# Minibinder design against ribosomal protein bL9

The target was large ribosomal subunit protein bL9 from the Patescibacteria group.

Target sequence: MRVILLEDIKGIGGKGEIKEVKDGFAKNLLIPKKQAEPATREAVLRWQIVWANKAKEEQNNLGQIEQAKTKLAGIVFDAGLATTKDGGVVESVNKQAIKSFLEKRGIKVEKEQIHLEHSLKDIGEHQVKLSLGHGVEGVLKINVFLK

Starting binder: SSEREEEKEALEEIIYKLMDEAMEAFKEFLKKIEEKKKEVEGDVEALKKLEKERVEKAEAYLASYQSAFKALDALDQ

Folding the sequences together gives this model.
Amino acid sequence: MRVILLEDIKGIGGKGEIKEVKDGFAKNLLIPKKQAEPATREAVLRWQIVWANKAKEEQNNLGQIEQAKTKLAGIVFDAGLATTKDGGVVESVNKQAIKSFLEKRGIKVEKEQIHLEHSLKDIGEHQVKLSLGHGVEGVLKINVFLK
Amino acid sequence: SSEREEEKEALEEIIYKLMDEAMEAFKEFLKKIEEKKKEVEGDVEALKKLEKERVEKAEAYLASYQSAFKALDALDQ
Repeated sequence: MRVILLEDIKGIGGKGEIKEVKDGFAKNLLIPKKQAEPATREAVLRWQIVWANKAKEEQNNLGQIEQAKTKLAGIVFDAGLATTKDGGVVESVNKQAIKSFLEKRGIKVEKEQIHLEHSLKDIGEHQVKLSLGHGVEGVLKINVFLK
Repeated sequence: SSEREEEKEALEEIIYKLMDEAMEAFKEFLKKIEEKKKEVEGDVEALKKLEKERVEKAEAYLASYQSAFKALDALDQ
């Protein structure tokens, strides 16, 4: 009988694939364990929609990554650091500051995506890498200055 | 008649075989796409092109199944 696999099954096939299997194997093992369902016309059409939506979702994810990379290339984080009366620097730019700056500009990132080993205190221009997904990296330009 | 029923069953088996061949071809295509995506990791334009190919192939695959079901419906009439 023809079945649709509900999960990846080693030696048989992947989730959502239609396979011809022995009737006893399907009826006594796969279907009762919810590892497969009968490949009815309605089930096949439902799974085709699942396949198409999965493909569309991945394309949308890549589009979001591209937009984030483009936005990053077009902005500069001008970070003013507070000083003491003696001119000592008492602030720094950390991952939370970078995350907050990007969120205000519609770029959602987690701290784990921000490549910053030490917070920034040095005056001048800095470049901070971000992991955007699929091996794609973005770069945020940060201009550190004294208030 | 039994001859008519045998011809219908033979045609149904051909349609299901064509559906299986389409599934296997699509599965092989998806494996090749995943391999190519690893080769172009970090290149958004190349990744977008591969995803466009995947969407187009998925749509063609869906259309082939819709045609197969229409053919099966025609056999029941």

All structures and binding outcomes here are computed predictions, not measurements.

## Along the target's long helix

What E24D, K48T and V55L did together was leave predicted binding about as it was. Binder position 24 lost its salt bridge to target K19, and position 48 its bridge to target E66. The larger L55 reached target K56 as well as A55, and binder K52 gained a backbone hydrogen bond to target Q59. These changes may have offset each other, and the starting design remained the parent sequence.

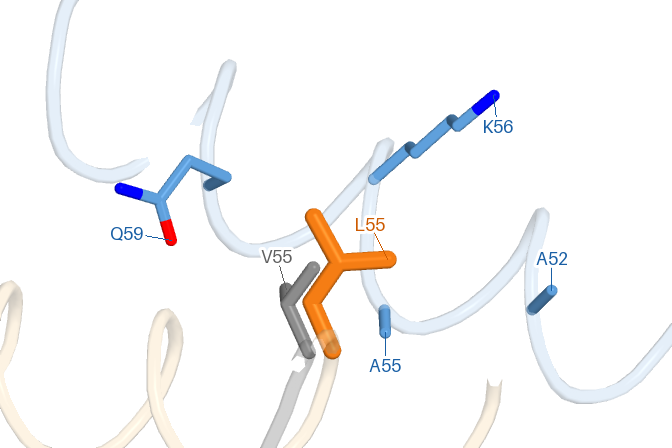
V55L near target A52, A55, K56 and Q59, with the old side chain gray, the new one orange and target residues blue. The close-ups each come from a single predicted structure, whose polar contacts are dashed; only those that persist from model to model count as bonds in the text.

When L47F was introduced, the modeled complex was weaker. Binder L47, in the second helix, had rested against target L62, and the variant could not be docked reliably. The site may suit leucine's shape better than a rigid ring.

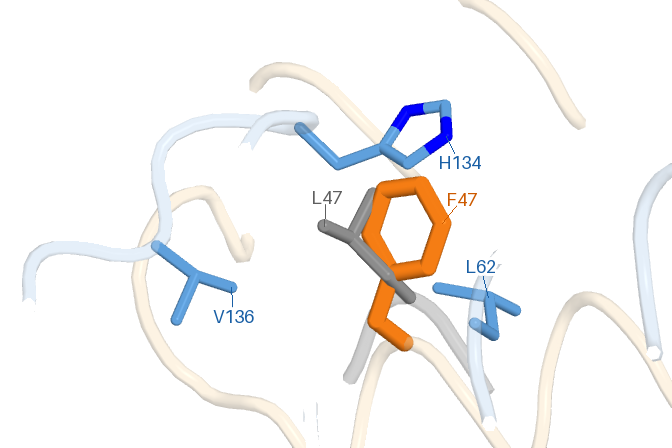
L47F beside target L62, H134 and V136.

With V55H, predicted binding stayed put. Valine had packed against target A55, which histidine only grazed, suggesting that this contact contributed little. The parent sequence was kept.

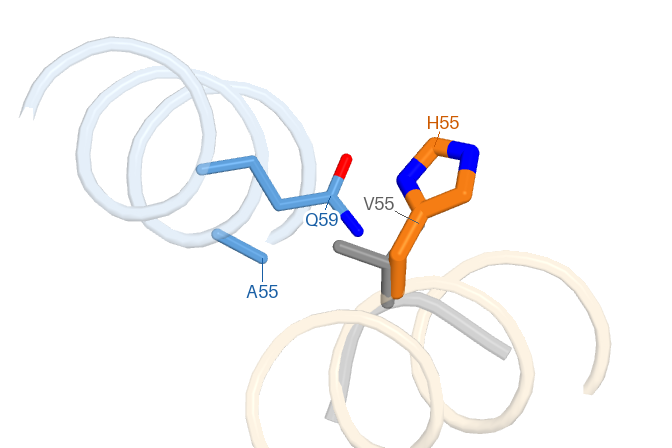
V55H beside target A55 and Q59.

## The first helix and the target's strands

The predicted binding call for L18E was no change. Neither side chain made lasting contact with the target from this first-helix position, and the substitution was not retained.

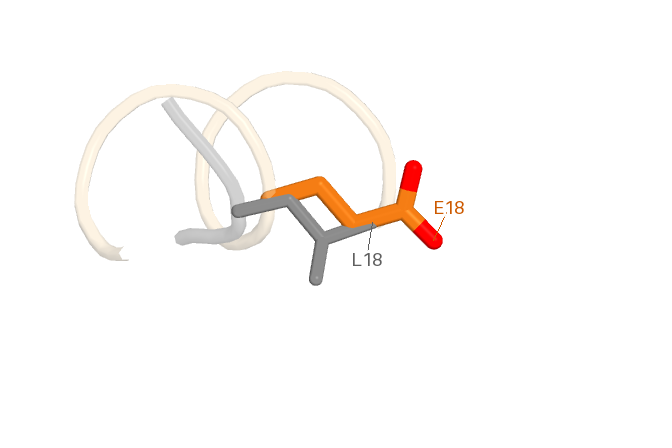
L18E, with no target residue near enough to draw.

M23D, compared with the parent sequence, was predicted to enhance affinity. Methionine had lain against target I18, whereas aspartate formed a salt bridge with target R2, and binder M19 now packed against that arginine too. Pairing with the positive charge was probably worth more than the lost hydrophobic contact. This variant became the parent sequence.

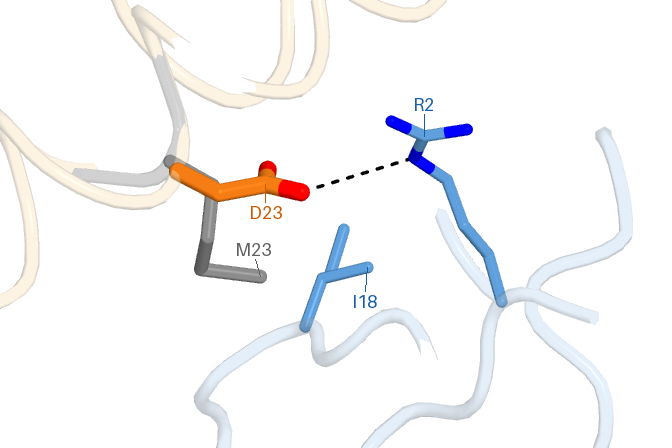
M23D near target R2 and I18, with the old binder overlaid on the new pose.

## The loop and the second helix

Y65F and F69L were evaluated together, and the prediction was unfavorable. In the parent sequence, binder Y65 hydrogen-bonded to target R2 and packed against R2 and I18, while binder F69 covered target T40, R41 and V44. Removing the hydroxyl and shrinking the second side chain left no dependable pose, though neither change could be singled out.

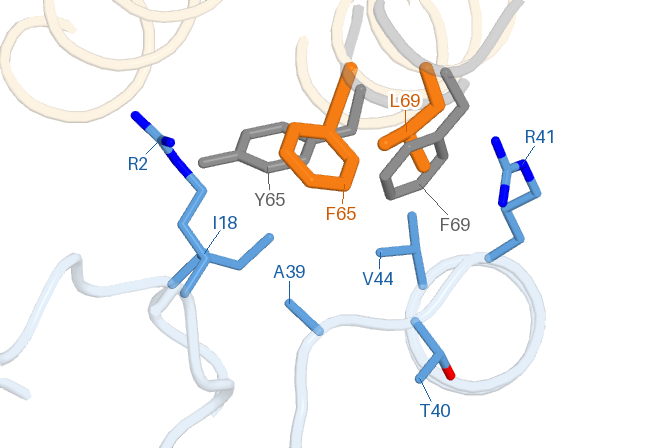
Y65F and F69L near target R2, I18, R41 and V44, overlaid on the earlier pose.

What G42D and E45F did was sharply reduce predicted binding. G42, in the binder's loop, had made a backbone-to-backbone hydrogen bond with target H134, and binder E45 sat near the like-charged target E66. The variant's placement was uncertain. Glycine may allow a turn that aspartate disfavors, but the new phenylalanine could also have been responsible.

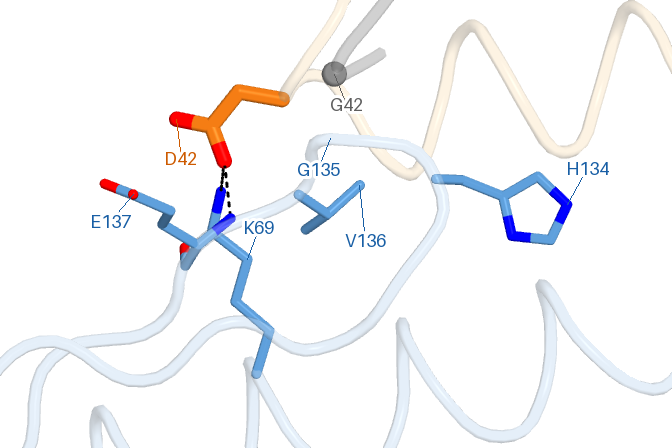
G42D beside target H134, G135 and V136.

When Y65R was introduced alone, the modeled complex was far weaker and had no reliable arrangement. Arginine replaced a ring that had both packed against and hydrogen-bonded to target R2. In this parent sequence, it may have put two positive charges too close together.

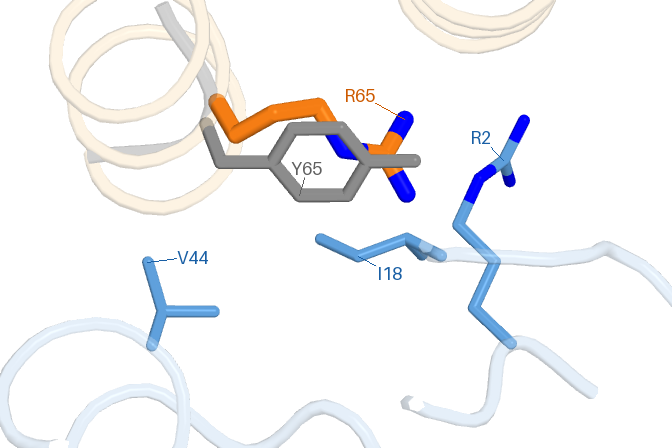
Y65R near target R2, I18 and V44, overlaid on the earlier pose.

With K27R and Y65E, predicted binding fell steeply, and no convincing pose emerged. Binder position 27 remained positive where it had neighbored target K19. Glutamate at 65 could in principle pair with target R2, but it lacked tyrosine's broad surface for I18. Charge alone seemed insufficient, although K27R complicated that inference.

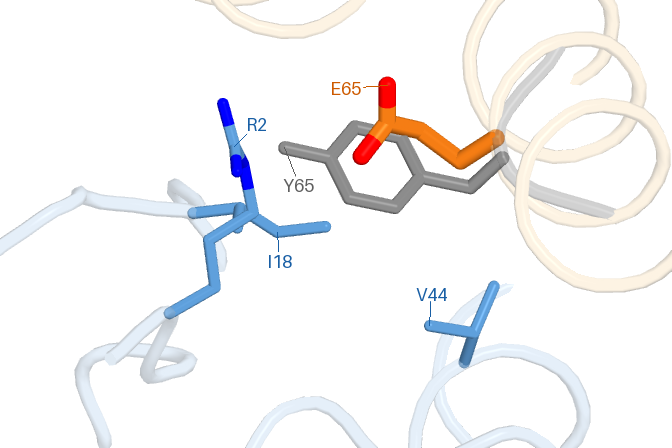
Y65E near target R2, I18 and V44, overlaid on the earlier pose.

The predicted binding call for L47V with D73S was a large loss. Binder L47 had touched target L62 and H134, and binder D73 had formed a salt bridge with target R41. The variant could not be placed with confidence, and either valine's shorter reach or the missing charge might explain that.

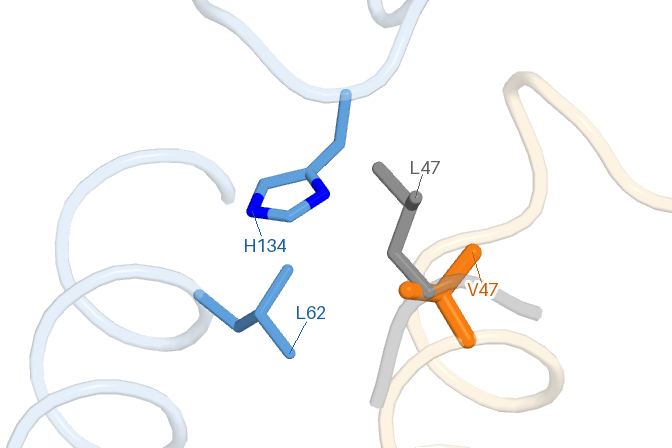
L47V beside target L62 and H134.

Y65W, compared with the parent sequence, was predicted to reduce affinity. Tryptophan packed against target I18 and V44 but gave up tyrosine's hydrogen bond to R2. Binder Y16 and M19 lost their contacts with R2 as well. In this background, tyrosine's combination of ring and hydroxyl appeared hard to replace.

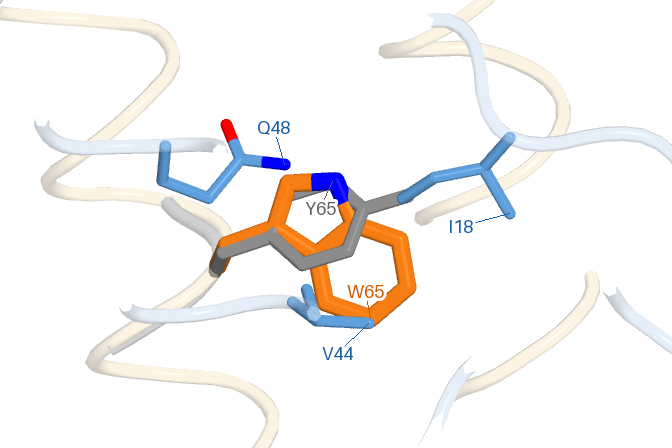
Y65W near target I18, V44 and Q48, with the old binder overlaid on the new pose.

## Around target R41, Q48 and K56

Y61Q and L62V were evaluated together, and the prediction was strongly favorable. Binder position 61 left target I18 for a light touch on Q48, while position 62 moved from target V44 and Q48 to Q48 and I49. Binder K48, E51 and R54 gained packing against target E66, L62 and A55, respectively, though Y16 and M19 lost contact with target R2. The smaller side chains may have let the second helix settle along the target's long helix. Both were carried forward.

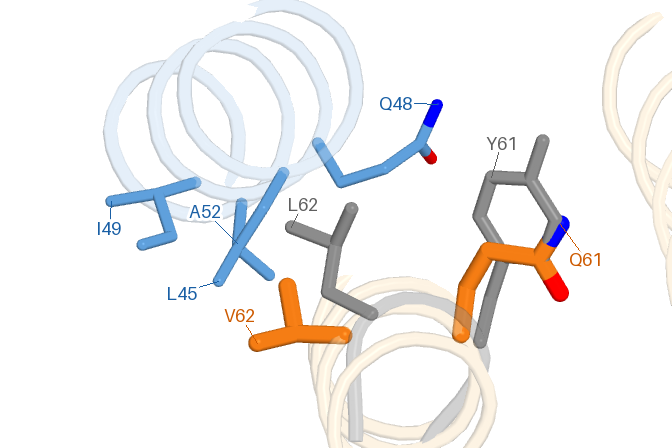
L62V and Y61Q near target L45, Q48, I49 and A52, with the old binder overlaid on the new pose.

What Y16D, Y65R and F69L did was boost predicted binding. Binder Y16 had only brushed target R41, whereas D16 formed a salt bridge with it, and the bridge from binder D73 disappeared. Y65 had packed against target V44 and Q48, while R65 lay against V44 and L45 and hydrogen-bonded to the R41 backbone. L69 kept its contact with target R41 and exchanged V44 for L45. Binder M19 also gained packing on target R41, and binder D23 a hydrogen bond to target Q48.

All three entered the parent sequence, with none individually creditable. Y65R and F69L had both appeared in losing variants, but position 65 no longer contacted target R2, which may explain why arginine now fitted.

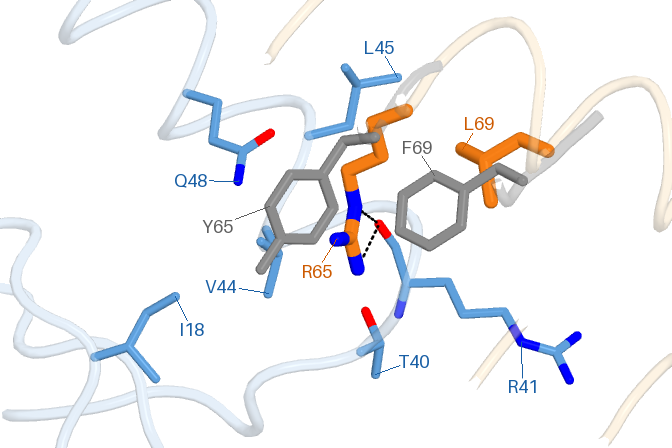
Y65R and F69L near target R41, V44, L45 and Q48.

When M19Y, L47Y and E59K were introduced, the modeled complex was much weaker, with no trustworthy pose. Rings replaced the flexible binder side chains that had packed against target R41 and L62, and lysine reversed the charge that had paired with target K56. Either crowding or repulsion was plausible.

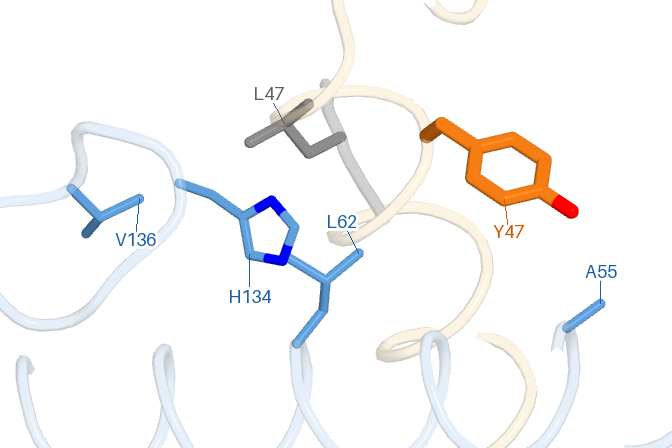
L47Y near target A55, L62, H134 and V136, overlaid on the earlier pose.

With E59R and V62N, predicted binding dropped sharply, and the docking was again uncertain. Arginine removed the acidic partner of target K56, while asparagine put a polar amide where valine had met target Q48 and the hydrophobic I49. Both could have contributed.

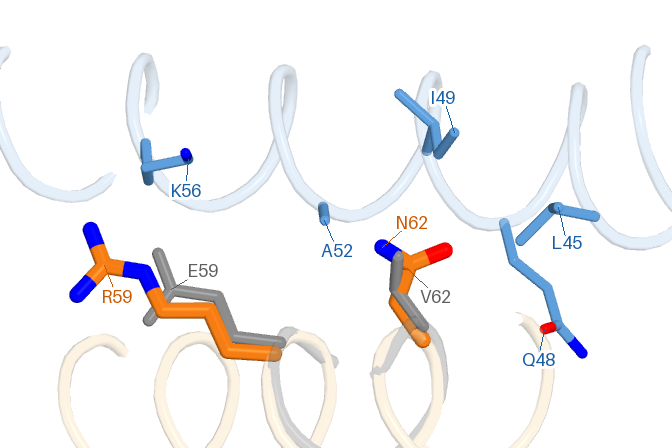
V62N and E59R near target Q48, I49 and K56, overlaid on the earlier pose.

The predicted binding call for D23T, E59R and V62H was a large loss. Binder R59 sat near target K56, turning a salt bridge into a like-charge encounter. T23 traded the hydrogen bond to target Q48 for packing on W47, and H62 shifted from target Q48 and I49 to L45 and I49. Binder Q61 lost its packing on Q48 too. New contacts from binder E24 to target R2, and from binder F26 to target W47 and W51, evidently did not compensate.

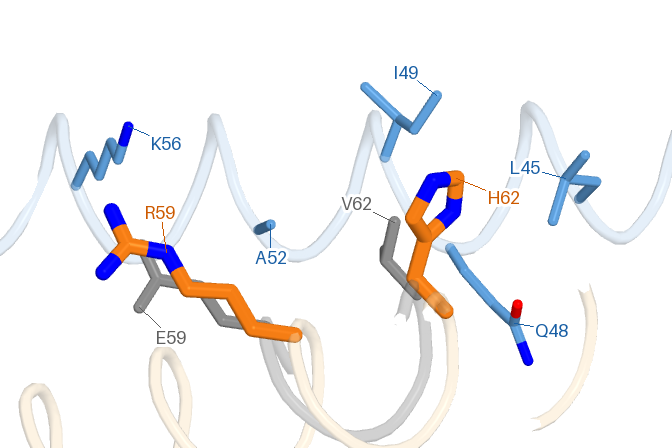
V62H and E59R near target L45, Q48, I49 and K56.

## The ends of the second helix

E45D with D76E, compared with the parent sequence, was predicted to preserve affinity. Binder position 45 remained an acid near target E66, and position 76 made no persistent contact either way. Neither was retained.

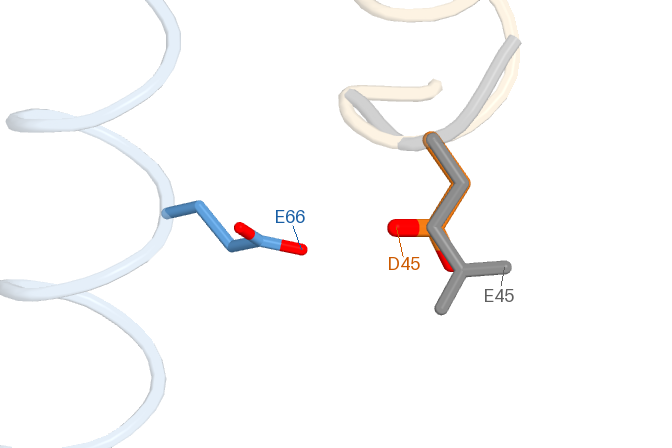
E45D beside target E66.

## What the target wants from a binder

The best design carried Y16D, M23D, Y61Q, L62V, Y65R and F69L. It had a confidently modeled interface and was predicted to bind far better than the start.

Final binder: SSEREEEKEALEEIIDKLMDEADEAFKEFLKKIEEKKKEVEGDVEALKKLEKERVEKAEAQVASRQSALKALDALDQ

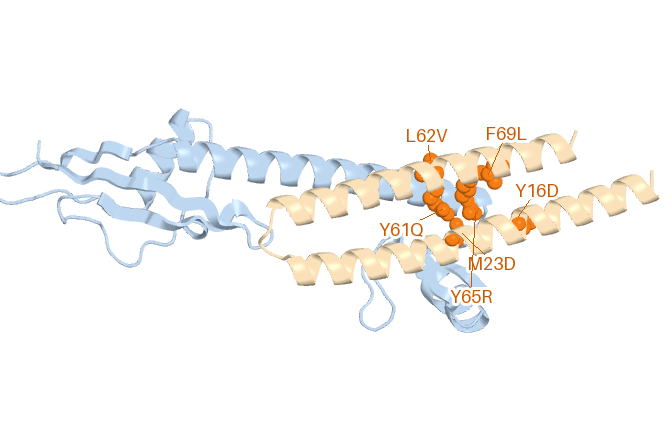
The final complex, with the target pale blue, the binder pale orange and substituted side chains as orange spheres.

The predictions favored a second helix running along the target's long helix, with moderately sized aliphatic side chains: binder L47 on target L62, V62 on Q48 and I49, and L69 on R41 and L45. They favored binder Q61 and D23 beside target Q48, and acids facing the target's basic residues, with binder D16 at R41, D20 at R2 and E59 at K56. Binder G42 maintained the backbone link to target H134.

Position 65 depended on its setting: the models preferred tyrosine while it faced target R2, and accepted arginine against V44 and L45 in the later background. Binder positions 18, 55 and 76 tolerated the changes tried.

The predictions argued against a ring or a shorter side chain at binder position 47, a positive charge at 59, polar residues at 62, and replacing G42. Of those, only L47F was tested alone, so the other cautions remain less certain.